The target was a DUF1232 domain-containing protein from Leptospira.

Target sequence: MNLIEKVKEEFWPKLKTVVSKIPFTEDLIALYYSMMDPETPFRTKLIIAGALIYFISPLDAIPDFIPGAGFLDDAGVIAAVLASVQSAIREEHRIKAREFLEKK

Starting minibinder sequence: QLEWILSALALIGVAAYLEFDDDEDDDDLDELLEIVDEAEEGYVRNNPNPAAVRAFRRLARKLRRKIRRRLQ

Backbone model:
Amino acid sequence: MNLIEKVKEEFWPKLKTVVSKIPFTEDLIALYYSMMDPETPFRTKLIIAGALIYFISPLDAIPDFIPGAGFLDDAGVIAAVLASVQSAIREEHRIKAREFLEKK
Amino acid sequence: QLEWILSALALIGVAAYLEFDDDEDDDDLDELLEIVDEAEEGYVRNNPNPAAVRAFRRLARKLRRKIRRRLQ
Repeated sequence: MNLIEKVKEEFWPKLKTVVSKIPFTEDLIALYYSMMDPETPFRTKLIIAGALIYFISPLDAIPDFIPGAGFLDDAGVIAAVLASVQSAIREEHRIKAREFLEKK
Repeated sequence: QLEWILSALALIGVAAYLEFDDDEDDDDLDELLEIVDEAEEGYVRNNPNPAAVRAFRRLARKLRRKIRRRLQ
């Protein structure tokens, strides 16, 4: 199983458990679609993958070098990721994220 | 502000890539080494917590060894 397949399998079930609890759901879904896009630069994909793995992982599995292991702190982490990689998030990724949320 | 968080996420991304991806070429491996070096530099420069820095550097060394073995 490669990294993309792991994220595909685990992202959506985790998202469903927290969708009503977090204000950055559209942004998370847009990051997911950016990671899946072959045109996204490799270095950018790794940063996004790190963020999605952080999101998917149980809080007690998060490495000690990342302090602040709550969902409120997670909003700050996601904001930092978006500020860093926002140019790699294409309009089509955001459209797909909104379409997913409208079907739910 | 939050530059060390991005360094930490990049390192997590490298670790996940190495754990789950078996089909990397030498160009990918060289780029991973550059990413690990840049992440360590940014983390050490921006995070004041010495225990966190030691944990980060320990993981970075492990990941470099894994990458270099695959380059052989």

All structures and binding effects described here were computed rather than measured, so each is a prediction.

Round 1 applied G13K/D21E/L59D to the starting design, the initial baseline. Binder Gly13 had grazed target Leu46 and Gly50, Asp21 had grazed target Asn2, and Leu59 had rested on target Phe65. According to the structural model, the swaps sharply decreased binding, and they were dropped. No reliable pose emerged, but new charges beside nonpolar surfaces were a plausible cause.

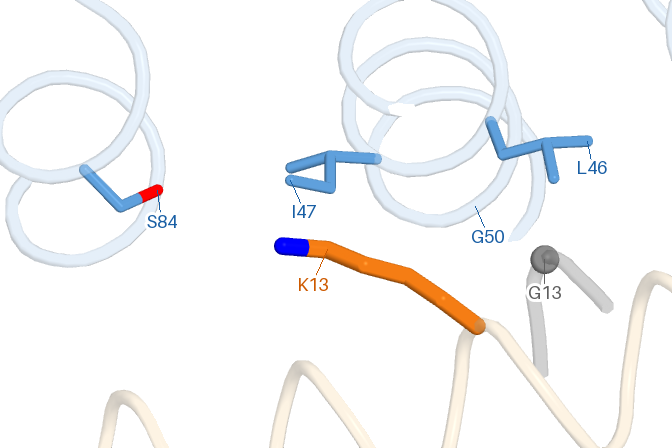
G13K near target Leu46, Ile47 and Gly50, with the old residue gray, the new one orange and target residues blue. Each close-up shows one of several predicted models, with close polar atoms joined by dashes; only those that persist from model to model count as bonds in the text.

Round 2 tried I35E/A52I. Binder Ile35 had lain against target Phe42 and Arg43, while Ala52 had skimmed target Phe65. The variant's predicted affinity decreased, and the baseline stood. Glu35 formed a salt bridge with target Arg43 and reached Leu46 but left Phe42. Ile52 met target Pro67, which binder Trp4 lost, and binder Ala8 and Tyr43 stopped packing against target Phe65. The lost packing probably outweighed the new charge pair.

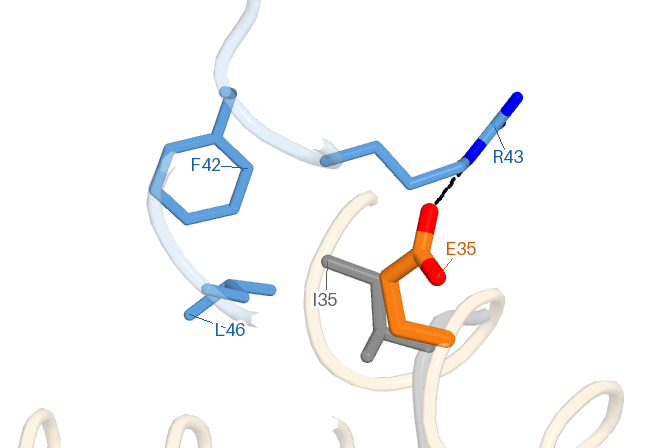
I35E beside target Phe42, Arg43 and Leu46.

Round 3 made W4M/L6F. Binder Trp4 had touched target Pro67, and Leu6 had touched target Ala80 and Ser84. In the prediction, the pair rendered the binder less sticky, and it was discarded. Met4 found no lasting partner, Phe6 kept only target Ser84, and packing around target Phe65 thinned. Removing tryptophan's broad ring, a good partner for proline, may have contributed.

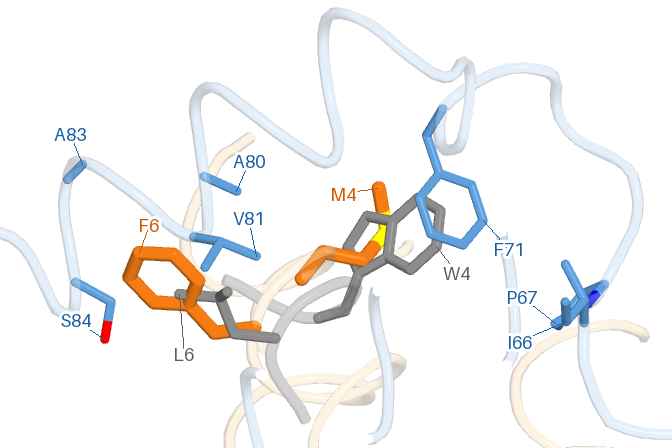
W4M/L6F near target Pro67, Ala80 and Ser84.

Round 4 introduced I12L/F20D. Binder Ile12 had contacted target Gly50, Ile53, Pro63 and Phe65, and Phe20 had covered target Asn2, Leu3 and Lys6. According to the model, binding was essentially unaffected, and the baseline stayed. Leu12 touched target Gly50, Ile53 and Tyr54, while Asp20 kept only Asn2. Leucine apparently suited this nonpolar patch too, and the ring at position 20 seemed dispensable.

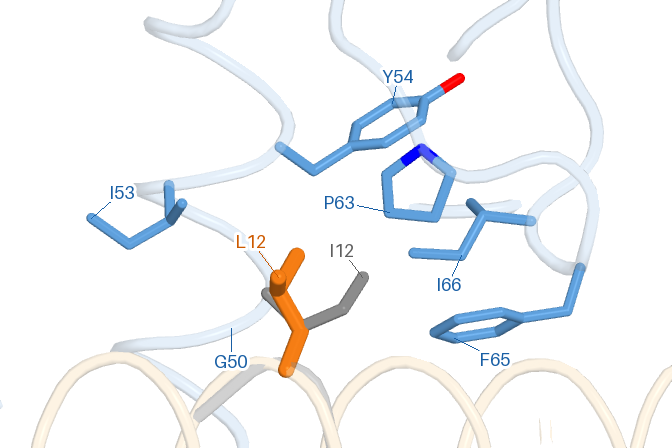
I12L among target Gly50, Ile53, Tyr54, Pro63 and Phe65.

Round 5 tested I12K/A16W/F20M. Binder Ile12 and Phe20 had their original contacts, and Ala16, between them on helix 1, had brushed target Leu3 and Ile53. Computed affinity fell, and the swaps were set aside. Trp16 reached target Leu3, Lys6, Ile53 and Asp60, but Met20 lost target Leu3 and Lys12 held only target Phe65. Lysine's charge likely fitted poorly where isoleucine had nestled.

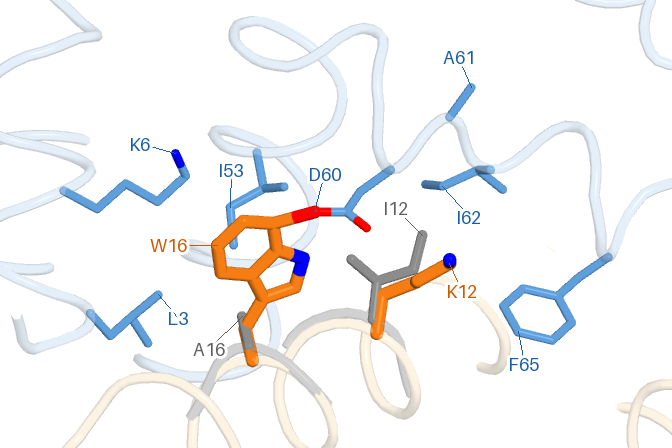
I12K/A16W near target Leu3, Lys6, Ile53, Asp60 and Phe65.

Round 6 examined Y17D/I35F. Binder Tyr17 had leaned on target Leu3, Phe42 and Leu46, and Ile35 on target Phe42 and Arg43. The modelled binder became far less sticky, so neither swap was kept. The complex could not be placed reliably. Aspartate may have left a hydrophobic patch uncovered, or phenylalanine may have crowded it.

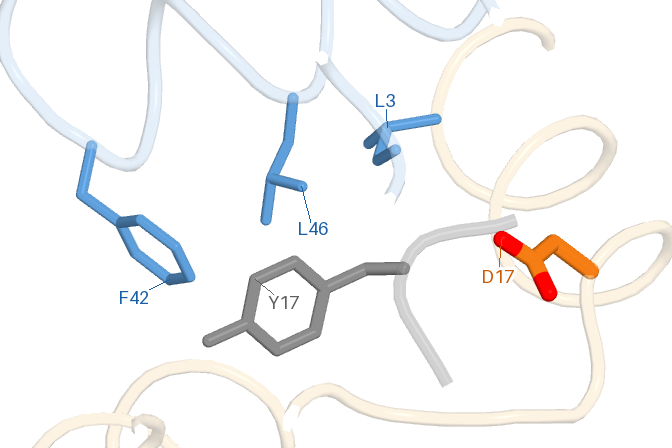
Y17D laid onto the baseline's pose, beside target Leu3, Phe42 and Leu46.

Round 7 tried F20Y/A52V. Binder Phe20 had covered target Asn2, Leu3 and Lys6, and Ala52 had skimmed target Phe65. The model indicated about the same binding, and the baseline remained. Tyr20 preserved the ring's contacts and added a hydrogen bond to target Lys6, while Val52 met target Pro67. Competition from water may have made that bond worth little.

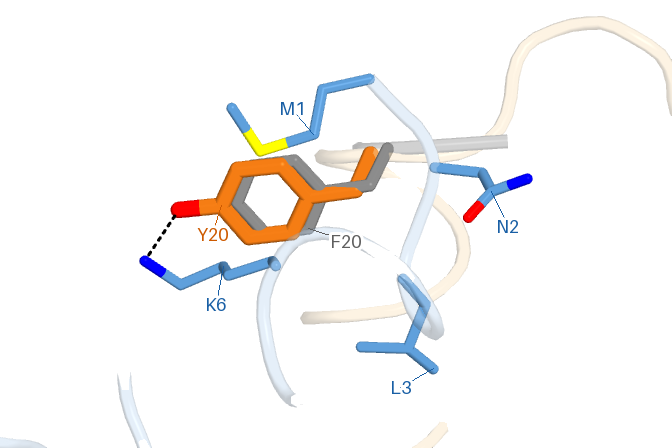
F20Y beside target Asn2, Leu3 and Lys6.

Round 8 made L9R/F20L. Binder Leu9 had sat against Gly50, Ala51 and Val77 of the target's helices, and Phe20 against the target's N-terminal residues. Predicted affinity dropped steeply, and both swaps were rejected. There was no dependable pose to inspect. Since position 20 had tolerated even aspartate, the likelier cause was arginine's charge entering a nonpolar site.

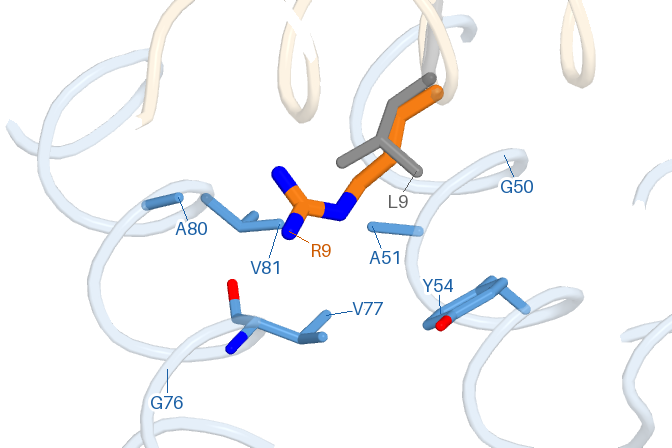
L9R among target Gly50, Ala51, Tyr54 and Val77.

Round 9 introduced I12R/V14R. Binder Ile12 had bridged the target's Gly50 helix and Phe65 loop, while Val14 had only grazed target Leu46. In the calculation, the arginines rendered the binder far less sticky, and the baseline stood. The pose was uncertain, but the result echoed round 5 in suggesting that position 12 resisted positive charge.

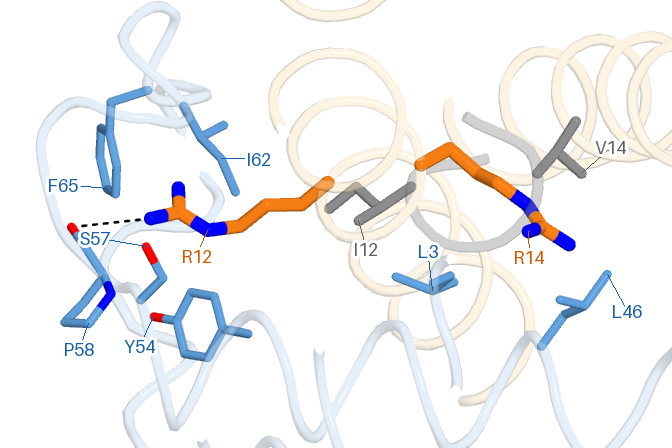
I12R/V14R near target Leu46, Tyr54 and Phe65.

Round 10 combined F20Y/D28L/L59M, one swap in each helix. Binder Phe20 had covered target Asn2, Leu3 and Lys6, Asp28 had scarcely reached target Phe42, and Leu59 had touched target Phe65. According to the structural model, binding increased, and this variant became the baseline. Tyr20 again hydrogen-bonded to target Lys6, Leu28 settled on target Phe42, and binder Met59 and Leu11 contacted target Phe65. Giving Phe42 a nonpolar neighbor plausibly helped, though no swap was tested alone.

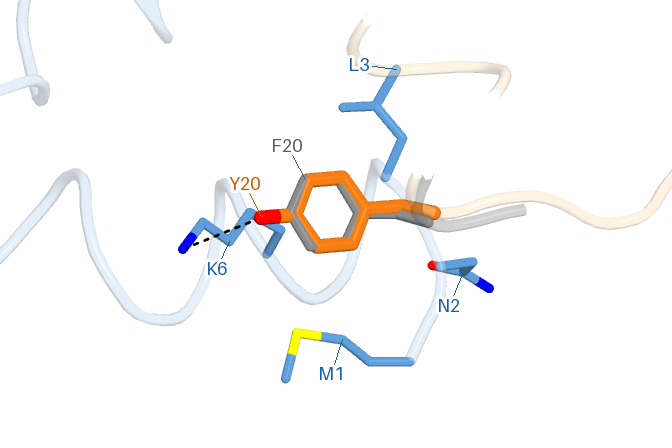
F20Y with target Met1, Asn2, Leu3 and Lys6.

Round 11 tested A8K/E31Q/E38L. Binder Ala8 had fitted against target Phe65 and Ile66, and Glu31 and Glu38 had formed salt bridges with target Arg43. Computed affinity decreased greatly, and the swaps were dropped. Both bridges vanished, although Gln31 touched target Phe42. Lys8 kept only target Ile66, and binder Trp4 and Ile12 lost packing. Lost charge pairing and crowding at the target's loop could both have mattered.

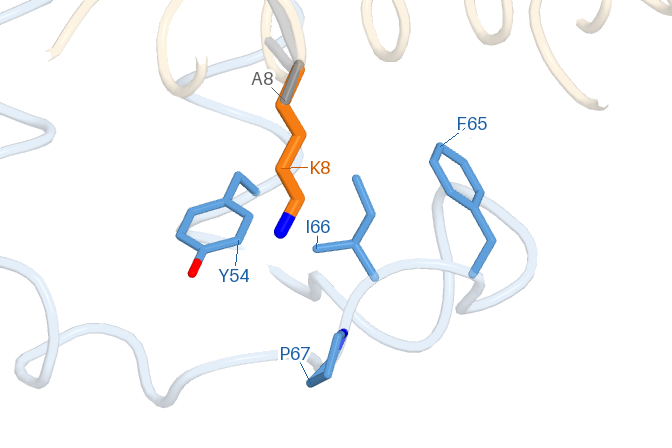
A8K beside target Phe65, Ile66 and Pro67.

Round 12 tried L9M/I12L. In the baseline, binder Leu9 had touched target Gly50, Ala51 and Tyr54, and Ile12 had touched target Gly50, Ile53, Pro63, Phe65 and Ile66. The pair rendered the modelled binder stickier and was carried forward. Met9 kept leucine's partners and added target Val77, while Leu12 exchanged target Phe65 and Ile66 for Tyr54. Methionine's longer, flexible chain perhaps fitted better between the target's helices, alone or in concert with Leu12.

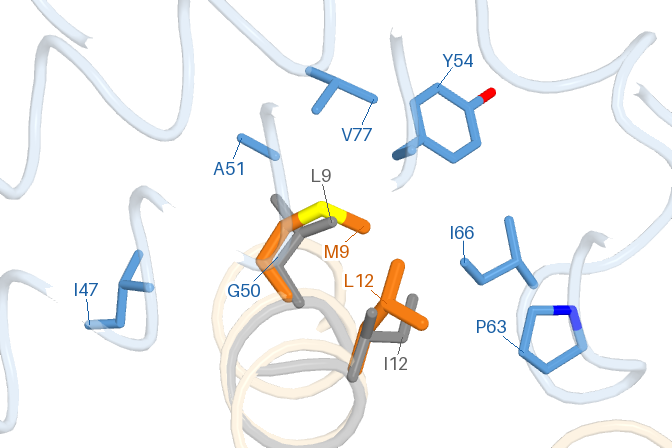
L9M/I12L among target Gly50, Ala51, Tyr54, Pro63 and Val77.

Round 13 made L12I/D21N/Y43A. Binder Leu12 had contacted target Gly50, Ile53, Tyr54 and Pro63. Binder Asp21 and Tyr43 had hydrogen-bonded to the target backbone at Leu3 and Phe65, respectively. According to the model, binding decreased, and the baseline was retained. Ile12 traded target Tyr54 and Pro63 for Phe65, Asn21 made only glancing contact, and Ala43 had no stable partner. Losing the backbone bonds probably contributed, but could not be separated from the reversion at position 12.

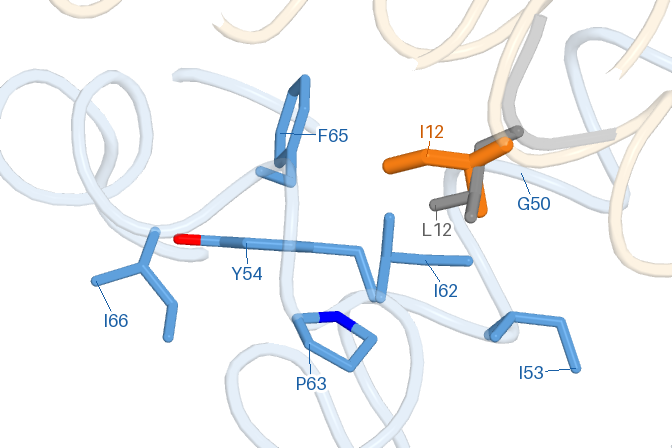
L12I among target Gly50, Ile53, Tyr54, Pro63 and Phe65.

Round 14 examined Y20F/L28I. Binder Tyr20 had covered target Asn2, Leu3 and Lys6, and Leu28 had rested on target Phe42. Predicted affinity was roughly maintained, and the baseline did not change. Both new residues kept that packing. Phe20 lost the hydrogen bond to target Lys6 but made one to Asn2 through its backbone. As in round 7, the hydroxyl seemed to matter little.

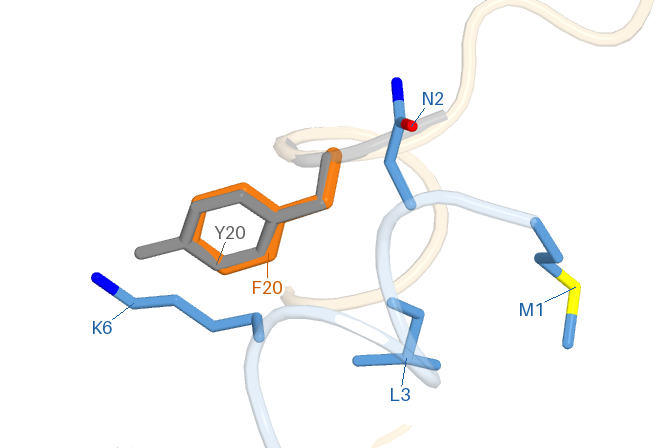
Y20F beside target Asn2, Leu3 and Lys6.

Round 15 introduced G13H/A16I. Binder Gly13 had lightly touched target Leu3, Leu46 and Gly50, and Ala16 had brushed target Leu3 and Ile53. In the prediction, the binder became far less sticky, and the swaps were discarded. No trustworthy pose resulted, as with the Gly13 swap in round 1. Small residues here may have allowed helix 1 to approach the target closely.

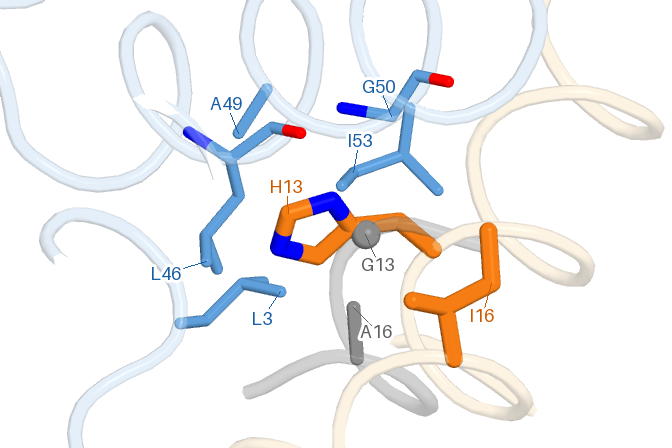
G13H/A16I near target Leu3, Leu46, Gly50 and Ile53.

Round 16 tested L6P/A15E. Binder Leu6 had lain on target Ala80, Val81 and Ser84, while Ala15 had no consistent target contact. According to the structural model, binding increased, and both swaps entered the baseline. Pro6 touched only target Ser84, and Glu15 still had no steady partner. Binder Leu2 shifted from target Ala80 to Gly76, Met9 shifted from target Val77 to Ile47, and Trp4 gained target Ile66. Proline, often tolerated near a helix's start, may have adjusted how helix 1 sat, but the contacts did not clearly explain the gain.

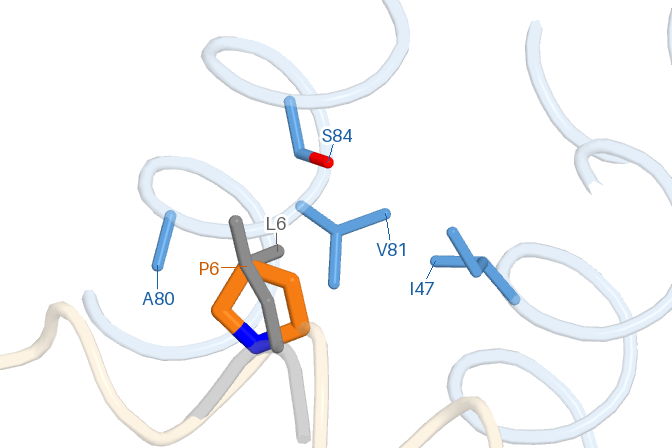
L6P near target Ala80, Val81 and Ser84.

The best design carried L6P/L9M/I12L/A15E/F20Y/D28L/L59M and was predicted to bind far better than the start.

Final sequence: QLEWIPSAMALLGVEAYLEYDDDEDDDLLDELLEIVDEAEEGYVRNNPNPAAVRAFRRMARKLRRKIRRRLQ

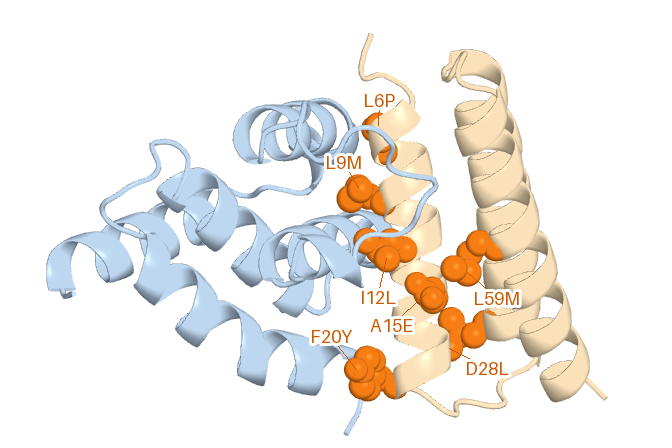
The final complex, with the target pale blue, the binder pale orange and side chains changed from the start as orange spheres.

Overall, the predictions favored a nonpolar face on binder helix 1, with Met9 and Leu12 around target Gly50 and Tyr54, and Tyr17 against target Leu3, Phe42 and Leu46. At the target's Phe65 to Pro67 loop, they favored aromatic and nonpolar cover from binder Trp4, Tyr43, Phe56 and Met59, with Tyr43 also bonding to the backbone. On helix 2, nonpolar residues at 28, 32 and 35 suited target Phe42, while glutamates at 31, 34 and 38 paired with target Arg43. Near the target's N-terminus, binder Asp21 supplied another hydrogen bond to the backbone, and position 20 appeared permissive.

Because swaps always came in groups, these preferences remained inferences. The predictions argued against positive charge at binder positions 9 and 12, against enlarging the small residues at 8, 13 and 16, and against removing the rings at 4, 17 and 43 or the glutamates facing target Arg43.